Designing a nanobody against bacterial NIF3

How does a binder grip a surface where charged and greasy side chains sit side by side? This site on the bacterial protein NIF3 (NGG1p interacting factor) mixes glutamates with aromatic rings and prolines. Covering nonpolar groups is generally favorable, but taking water away from a carboxylate is costly unless it gets a polar partner. All structures and binding outcomes here are computed predictions, not measurements.

Target sequence: MYVLVTFVPPDRTEQVLAALFAAGAGRYGTYDHCAFVSSGEGRFRPLSGADPYIGMVGKDERVREDRIELLVSVDVVDQVLKALRESHPYEEPAIYLFPLDGRVFKS

Starting nanobody: QLQLVESGGGLVQAGGSMRLSCAASGSGYVYADGWHRQAPGKQRELVAAIKGDSTNYDDSVKGRFTISRDNTKNTVYLQMNSLKVEDTAVYYCARVIYSHLYGKTYWGQGTQVTVSS

Here is the predicted structure of the unmutated complex.
Amino acid sequence: MYVLVTFVPPDRTEQVLAALFAAGAGRYGTYDHCAFVSSGEGRFRPLSGADPYIGMVGKDERVREDRIELLVSVDVVDQVLKALRESHPYEEPAIYLFPLDGRVFKS
Amino acid sequence: QLQLVESGGGLVQAGGSMRLSCAASGSGYVYADGWHRQAPGKQRELVAAIKGDSTNYDDSVKGRFTISRDNTKNTVYLQMNSLKVEDTAVYYCARVIYSHLYGKTYWGQGTQVTVSS
């Protein structure tokens, strides 16, 4: 069992969730469509080696994002990752996949 | 892969008008679009930027230039009015694509704008 985490613009959260659920993510026991979504902001500051277009080298940037977190079983993880990459609005999305210790589950 | 192609440059007399176009192809989450210019012997400088619904202009072009975006054509425009000889430069469009915690800037090849007196 894995926890999958990714970050999306808030107006694309439902689109990405739908793709993840259709691929089999977010299933636990007799429930599906299981996810946790939190709102936050991505923060970064371009340094002097950055492309001069930004015109904001040395300025903090803030971008609103949603953090999607859900369970993914081993049996479907490859198809879930494929669906995520195909549906994700970012060119290079951040995708975190954390294995869970089996002691947190009760049979 | 994102590509940007400028068009609309050329020769124009002082006081005239010109519209530059920047056609984008490719994918990504657009954070910002902008126009820069580089006159001979000078550094490239920001002329106008559009980020969401907000626009920003260099003081030397305020009231004369207007940046706009047509999302259905994936095209960014720079309308330049009341042109001055000092506006002579190569104009570059740029697009910033956001990918969680950073932006990547893509540049067009540039289009020459020459303003004659």
């Amino acid at each position: 069992m894995y926890v999958l985490v990714t970050f999306v613009p808030p107006d694309r959260t439902e689109q990405v969730l739908a793709a993840l659920f259709a691929a089999g993510a977010g299933r636990y026991g007799t429930y599906d469509h299981c996810a946790f979504v939190s709102s936050g902001e991505g923060r970064f500051r371009p340094l002097s080696g950055a492309d001069p277009y930004i015109g904001m080298v040395g300025k903090d940037e803030r971008v609103r994002e949603d953090r999607i977190e859900l369970l993914v079983s081993v049996d479907v993880v490859d198809q879930v990752l494929k669906a995520l990459r195909e549906s994700h609005p970012y060119e290079e999305p951040a995708i975190y996949l954390f294995p869970l210790d089996g002691r947190v589950f009760k049979s | 892969q994102l590509q940007l192609v400028e068009s609309g440059g050329g020769l124009v007399q002082a006081g005239g008008s010109m519209r530059l176009s920047c056609a984008a192809s490719g994918s990504g989450y657009v954070y910002a679009d902008g126009w820069h210019r580089q006159a001979p012997g000078k550094q490239r400088e920001l002329v106008a930027a559009i980020k969401g619904d907000s626009t920003n202009y260099d003081d030397s072009v305020k009231g004369r230039f207007t940046i706009s975006r047509d999302n259905t054509k994936n095209t960014v425009y720079l309308q330049m009015n009341s042109l001055k000889v000092e506006d002579t430069a190569v104009y570059y469009c740029a697009r910033v694509i956001y990918s969680h915690l950073y932006g990547k800037t893509y540049w067009g090849q540039g289009t020459q704008v020459t303003v004659s007196s």

Residues are numbered sequentially along each chain, not by an antibody scheme. Each mutant is made from the working design, the best nanobody so far, which is initially the starting sequence.

1. Y31N/Y102M/T105V alters two binding loops, CDR1 and CDR3. Binder Tyr31, in CDR1, hydrogen-bonds to target Glu61 and lies against it and Val63. In CDR3, Tyr102 hydrogen-bonds to target Glu92, and Thr105 grazes target Asp51 and Tyr53. The mutant is predicted to bind more weakly. It cannot be placed reliably on the target, so its contacts are unknown and no single change can be blamed.

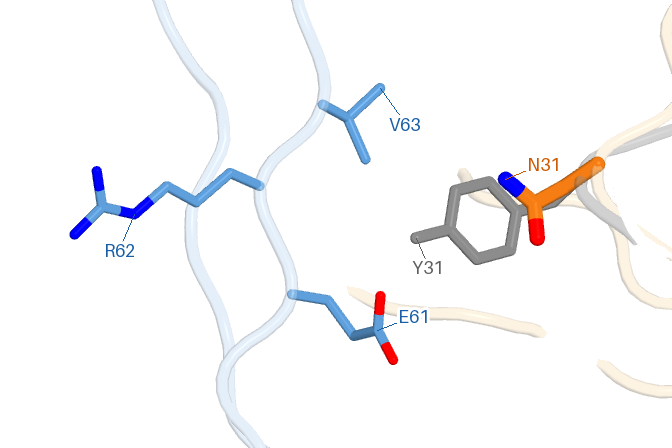
Y31N near target Glu61, Arg62 and Val63, with the old side chain gray, the new one orange and target residues blue. Throughout, dashed lines are the polar contacts of just the one model drawn; the text counts only contacts that most of the models share.

2. Y31D changes only the tyrosine that meets target Glu61 and Val63. The modelled interaction gets weaker. No dependable structure emerges, but aspartate plausibly gives up the ring's packing while bringing a negative charge close to a glutamate.

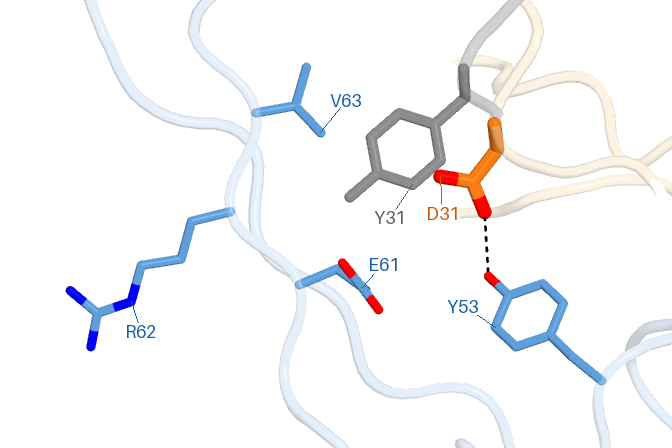
Y31D with target Tyr53, Glu61, Arg62 and Val63.

3. G28L/Y31R/G34Y lies entirely in CDR1. Besides Tyr31, it replaces Gly28, which brushes target Pro89, and Gly34, which has no lasting contact. The combination is predicted to be harmful, and its binding geometry is uncertain. Offering a positive charge to target Glu61 does not seem sufficient, although either enlarged glycine position could also be responsible.

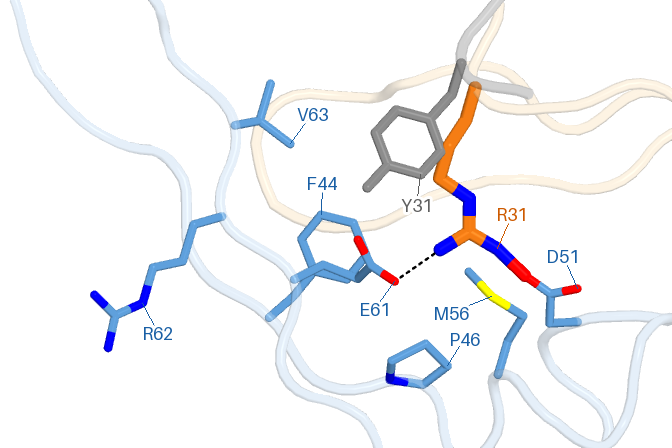
Y31R amid target residues including Phe44, Met56, Glu61 and Val63.

4. A32G/L101F/Y102P replaces Ala32, a CDR1 residue with no regular partner, and two CDR3 residues: Leu101, resting on target Gly42, and Tyr102, bonded to target Glu92. Predicted binding is much weaker, with no trustworthy placement. Proline cannot make the tyrosine's hydrogen bond and may also distort the loop.

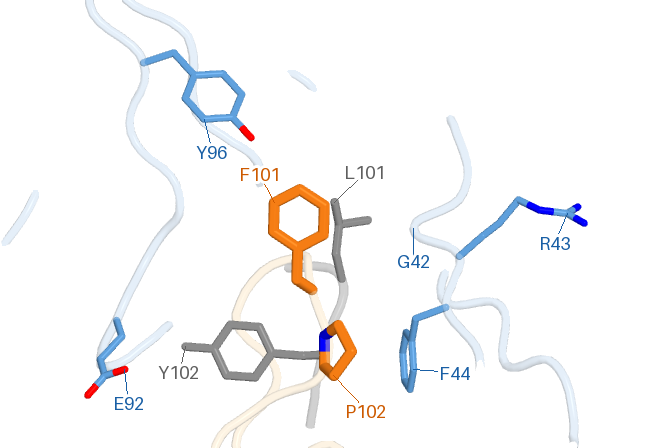
L101F and Y102P near target Gly42, Phe44, Glu92 and Tyr96.

5. G28D/Y31F/Y98H changes Gly28, near target Pro89, and Tyr31, bonded to target Glu61. It also replaces CDR3 Tyr98, which nestles against target Phe44, Val63, Glu65 and Tyr90 and hydrogen-bonds to Glu65. The modelled interaction weakens, and the new contacts are unresolved. Losing either tyrosine could matter, as could adding an acid near an acidic surface.

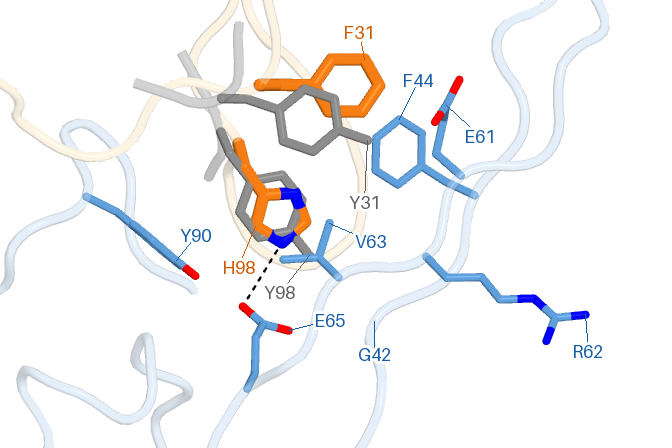
Y98H and Y31F with target Phe44, Glu61, Val63, Glu65 and Tyr90.

6. L101F alone enlarges the residue lying on target Gly42. This change is predicted to be harmful. The phenylalanine only skims target Arg43, Phe44 and Tyr96, and binder Tyr106 loses its hydrogen bond to target Glu91. The rigid ring probably fits over the glycine less well than leucine and shifts the loop.

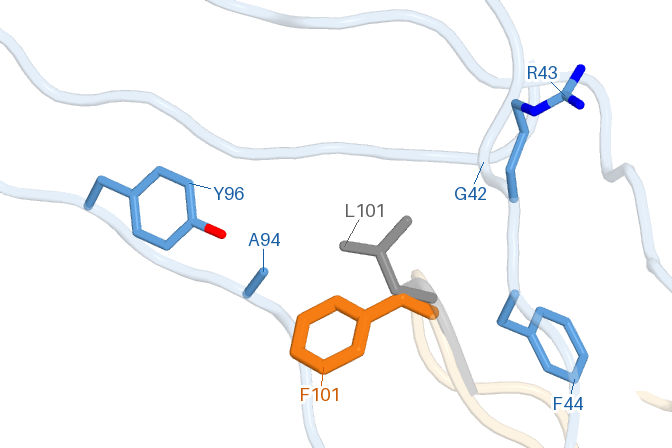
L101F beside target Gly42, Arg43, Phe44 and Tyr96.

7. A32G/L101F/T105S replaces noncontacting Ala32, Leu101 on target Gly42, and Thr105 at the edge of target Asp51 and Tyr53. The mutant is predicted to bind more weakly and has no well-defined orientation. L101F could account for the loss. Mutant 4, with Y102P instead of T105S, fares worse, hinting that the proline carries its own cost.

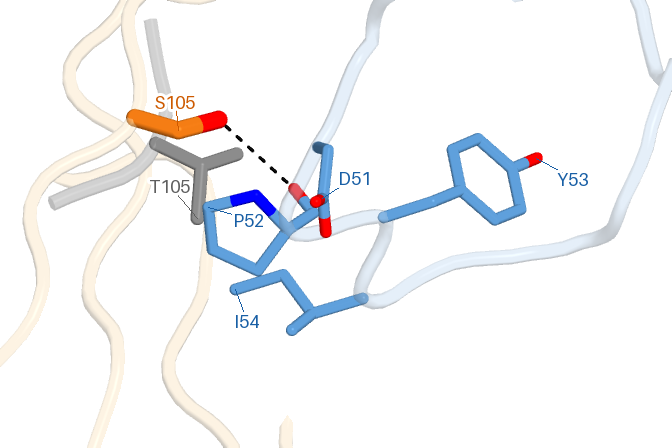
T105S beside target Asp51, Pro52, Tyr53 and Ile54.

8. A49I/I97R/Y102L changes Ala49 in CDR2, which has no persistent contact, Ile97 in CDR3, which grazes target Glu91, and Tyr102, the partner of target Glu92. Predicted binding is essentially unchanged, so the working design stays. Binder Ile49 still lacks a partner, Arg97 only brushes Glu91, and Leu102 only brushes Glu92. The tyrosine's hydrogen bond appears dispensable, unless the other changes compensate.

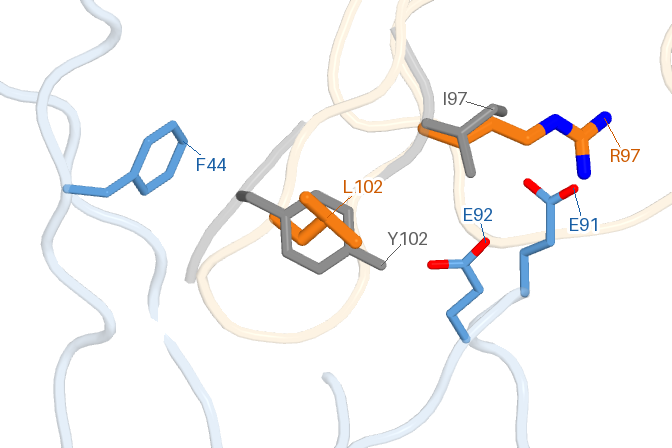
Y102L and I97R with target Phe44, Glu91 and Glu92.

9. S99A/Y102P/T105G lies within CDR3. Ser99 sits against target Glu92 and hydrogen-bonds to its backbone, Tyr102 bonds to the same glutamate, and Thr105 skims target Asp51 and Tyr53. The modelled interaction gets weaker. There is no reliable complex to inspect, but proline restricts a backbone and glycine loosens it, so the loop's shape may suffer.

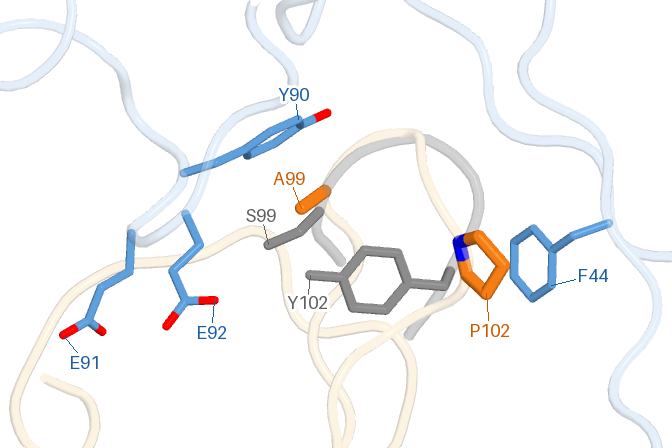
S99A and Y102P near target Phe44, Tyr90, Glu91 and Glu92.

10. Y98H alone replaces the tyrosine lodged among target Phe44, Val63, Glu65 and Tyr90. Weaker binding is predicted, and the arrangement is uncertain. Histidine's smaller, more polar ring is probably a poor match for the nonpolar parts of this patch.

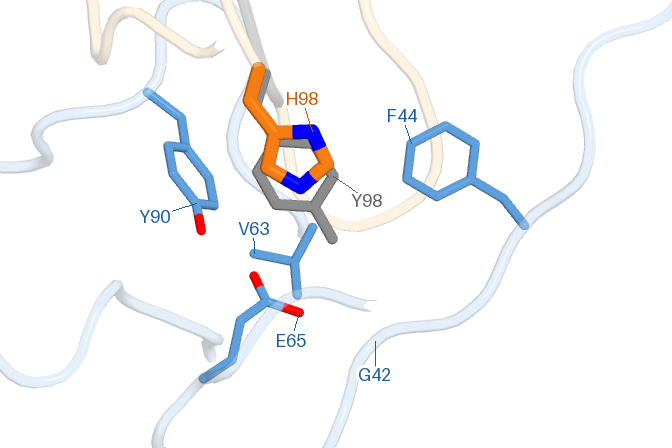
Y98H among target Phe44, Val63, Glu65 and Tyr90.

11. Y98N/H100K/T105M changes that same tyrosine, the lightly engaged Thr105, and CDR3 His100, which contacts target Phe7, Glu65, Tyr90 and Ala94 and hydrogen-bonds to Glu65. The set is predicted to be harmful. Its contacts cannot be assigned, but asparagine may be too polar at position 98, and lysine may not reproduce histidine's flat fit.

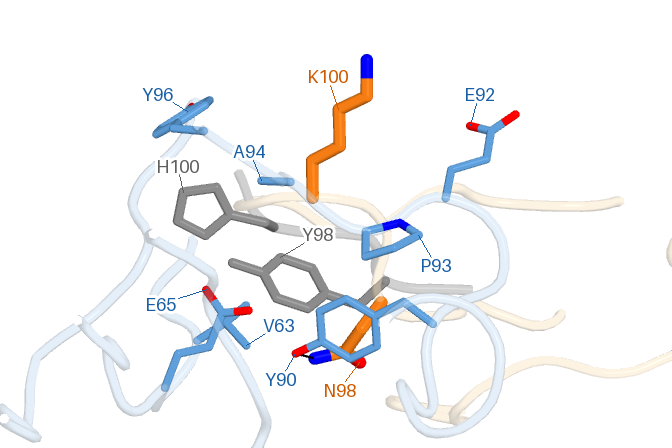
H100K and Y98N with target Val63, Glu65, Tyr90 and Ala94.

12. Y98L puts an aliphatic side chain in place of the tyrosine that bonds to target Glu65 and touches Phe44, Val63 and Tyr90. The mutant is predicted to bind more tightly and becomes the working design. Leu98 rests on target Val63 and Tyr90, while binder Tyr29 gains packing against target Asp11 and Arg12 and a hydrogen bond to Asp11. Binder Ser99 and His100 stop packing against target Glu92 and Glu65, respectively. Given the histidine result, nonpolar contact seems to matter more here than a ring or a hydrogen bond.

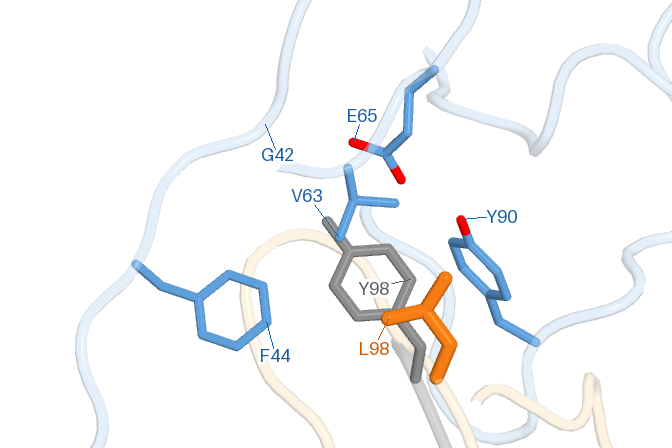
Y98L among target Phe44, Val63, Glu65 and Tyr90.

13. G28Y/A32I/G34H enlarges three small CDR1 residues. Gly28 now brushes target Pro89 and Glu91, Ala32 has no regular partner, and Gly34 grazes target Tyr53. The modelled interaction gets much weaker, with no credible placement. Crowding or an altered loop shape is plausible, but the responsible change is unknown.

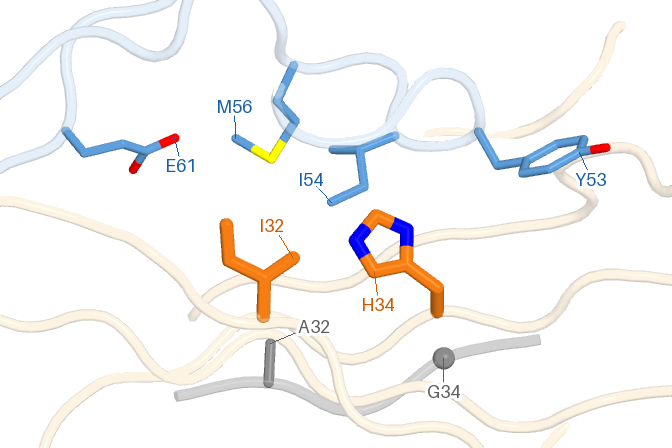
G34H and A32I near target Tyr53, Ile54, Met56 and Glu61.

14. I50V/L98Y/G103N changes noncontacting Ile50 in CDR2, Leu98 on target Val63 and Tyr90, and CDR3 Gly103, which skims target Phe44. Together they are predicted to be harmless but bring no gain, and they are not kept. Tyr98 recovers its former contacts, Asn103 lies against target Phe44, and binder Tyr29 loses its packing on target Asp11. The added Phe44 contact may offset the return to tyrosine.

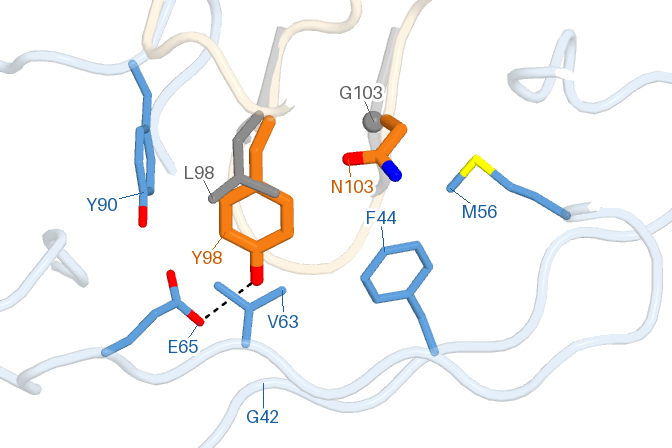
L98Y and G103N with target Phe44, Val63, Glu65 and Tyr90.

15. I97T/S99G/T105S shrinks three CDR3 residues. In the working design, Ile97 lies against target Glu91, and Ser99 grazes target Tyr90, Glu91 and Glu92. Thr105 rests on target Tyr53 and hydrogen-bonds to the backbone of Asp51 and Tyr53. The changes are predicted to be helpful, and all are carried forward. Thr97 keeps the Glu91 packing and adds a hydrogen bond, whereas Gly99 and Ser105 make only glancing contacts. Binder His100 loses its packing on target Tyr90, and binder Tyr102 its bond to Glu92. A polar partner for Glu91 may help, but the contacts do not fully explain the gain.

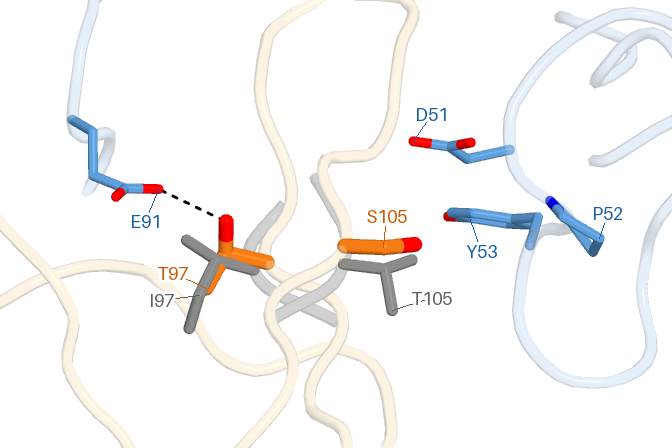
T105S and I97T with target Asp51, Pro52, Tyr53 and Glu91.

16. Y29R/R95E/L101G replaces CDR1 Tyr29, which spreads over target Pro9, Asp11, Arg12, Pro89 and Tyr90, hydrogen-bonding to Asp11 and, backbone to backbone, to Pro89. In CDR3, Arg95 has no lasting contact and Leu101 covers target Gly42. Predicted binding falls sharply, leaving no dependable structure. Removing packing from both loops is a likely cause, though the charge reversal could contribute.

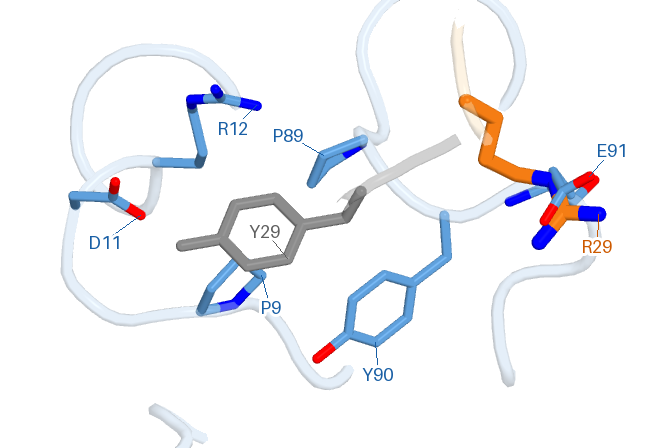
Y29R, superimposed on the working design's pose, near target Pro9, Asp11, Arg12, Pro89 and Tyr90.

17. Y102W enlarges a ring that now only brushes target Phe44 and Glu92. The modelled interaction stays about level, and the change is not adopted. Trp102 settles against target Glu92, but binder Thr97 loses its packing on target Glu91, so the effects may cancel.

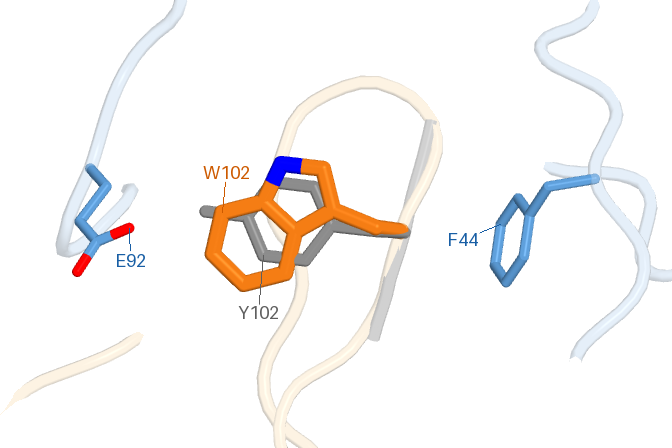
Y102W beside target Phe44 and Glu92.

18. A32S/G34F/G99M replaces Ala32 and Gly34, both just reaching target Ile54, and Gly99, which grazes target Glu65 and Tyr90. The modelled interaction gets stronger, and this mutant becomes the working design. Ser32 has no stable contact, Phe34 covers target Pro52 and Tyr53, and Met99 lies along target Tyr90, Glu91 and Glu92. Binder His36 and Ala94 also close onto target Pro52, with His36 hydrogen-bonding to its backbone, while binder Tyr29 loses its backbone bond to target Pro89. Filling space beside the two glycines probably helps, though neither change is tested alone.

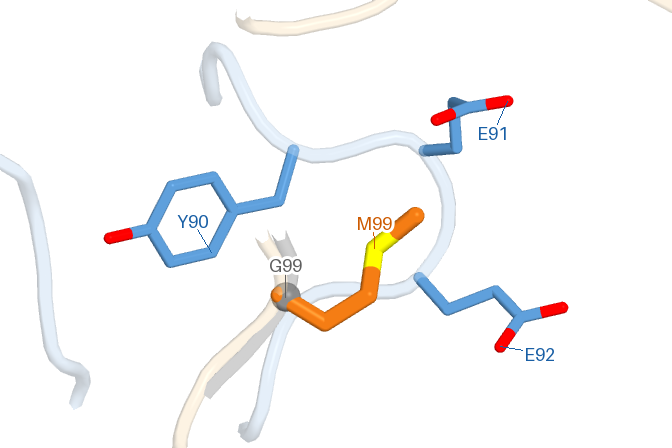
G99M with target Tyr90, Glu91 and Glu92.

The best design overall is mutant 18, which carries A32S/G34F/I97T/Y98L/S99M/T105S relative to the start. It is predicted to bind much more tightly than the starting nanobody, with moderate confidence in the modelled interface.

Final nanobody: QLQLVESGGGLVQAGGSMRLSCAASGSGYVYSDFWHRQAPGKQRELVAAIKGDSTNYDDSVKGRFTISRDNTKNTVYLQMNSLKVEDTAVYYCARVTLMHLYGKSYWGQGTQVTVSS

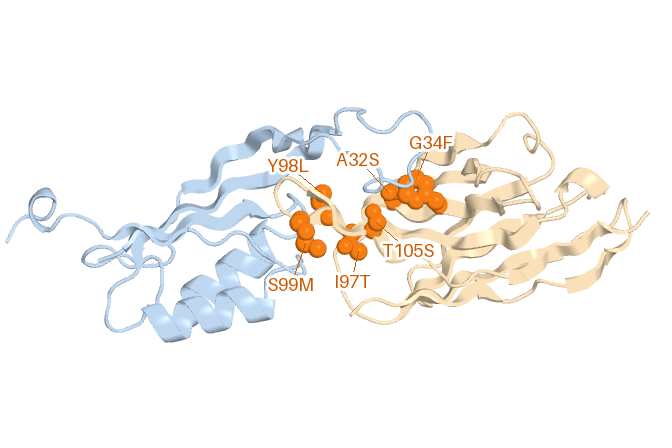
The final complex, with the target pale blue, the binder pale orange and side chains that differ from the start as orange spheres.

For this target, the predictions favor nonpolar packing combined with polar partners for the glutamates. In CDR3, they favor leucine at binder position 98, against target Phe44, Val63 and Tyr90, and leucine over phenylalanine at 101, on target Gly42. Binder Phe34 on target Pro52 and Tyr53, and Met99 along target Tyr90 to Glu92, extend the packing, although their support comes from one combined mutant. Framework residues His36 and Trp107 also meet target Pro52.

The favored design keeps binder Tyr29 across the target loops bearing Asp11 and Tyr90. It pairs target Glu61 with binder Tyr31 and Lys51, target Glu65 with His100, target Glu91 with Thr97 and Tyr106, and target Glu92 with Tyr102 and Lys104. The lysines form salt bridges and the others hydrogen bonds. Position 102 appears tolerant, accepting tryptophan or, alongside other changes, leucine.

The predictions argue most directly against aspartate at 31, histidine at 98 and phenylalanine at 101. With less certainty about individual causes, they also disfavor proline at 102, stripping Tyr29 and Leu101 together, and enlarging Gly28 along with other CDR1 changes.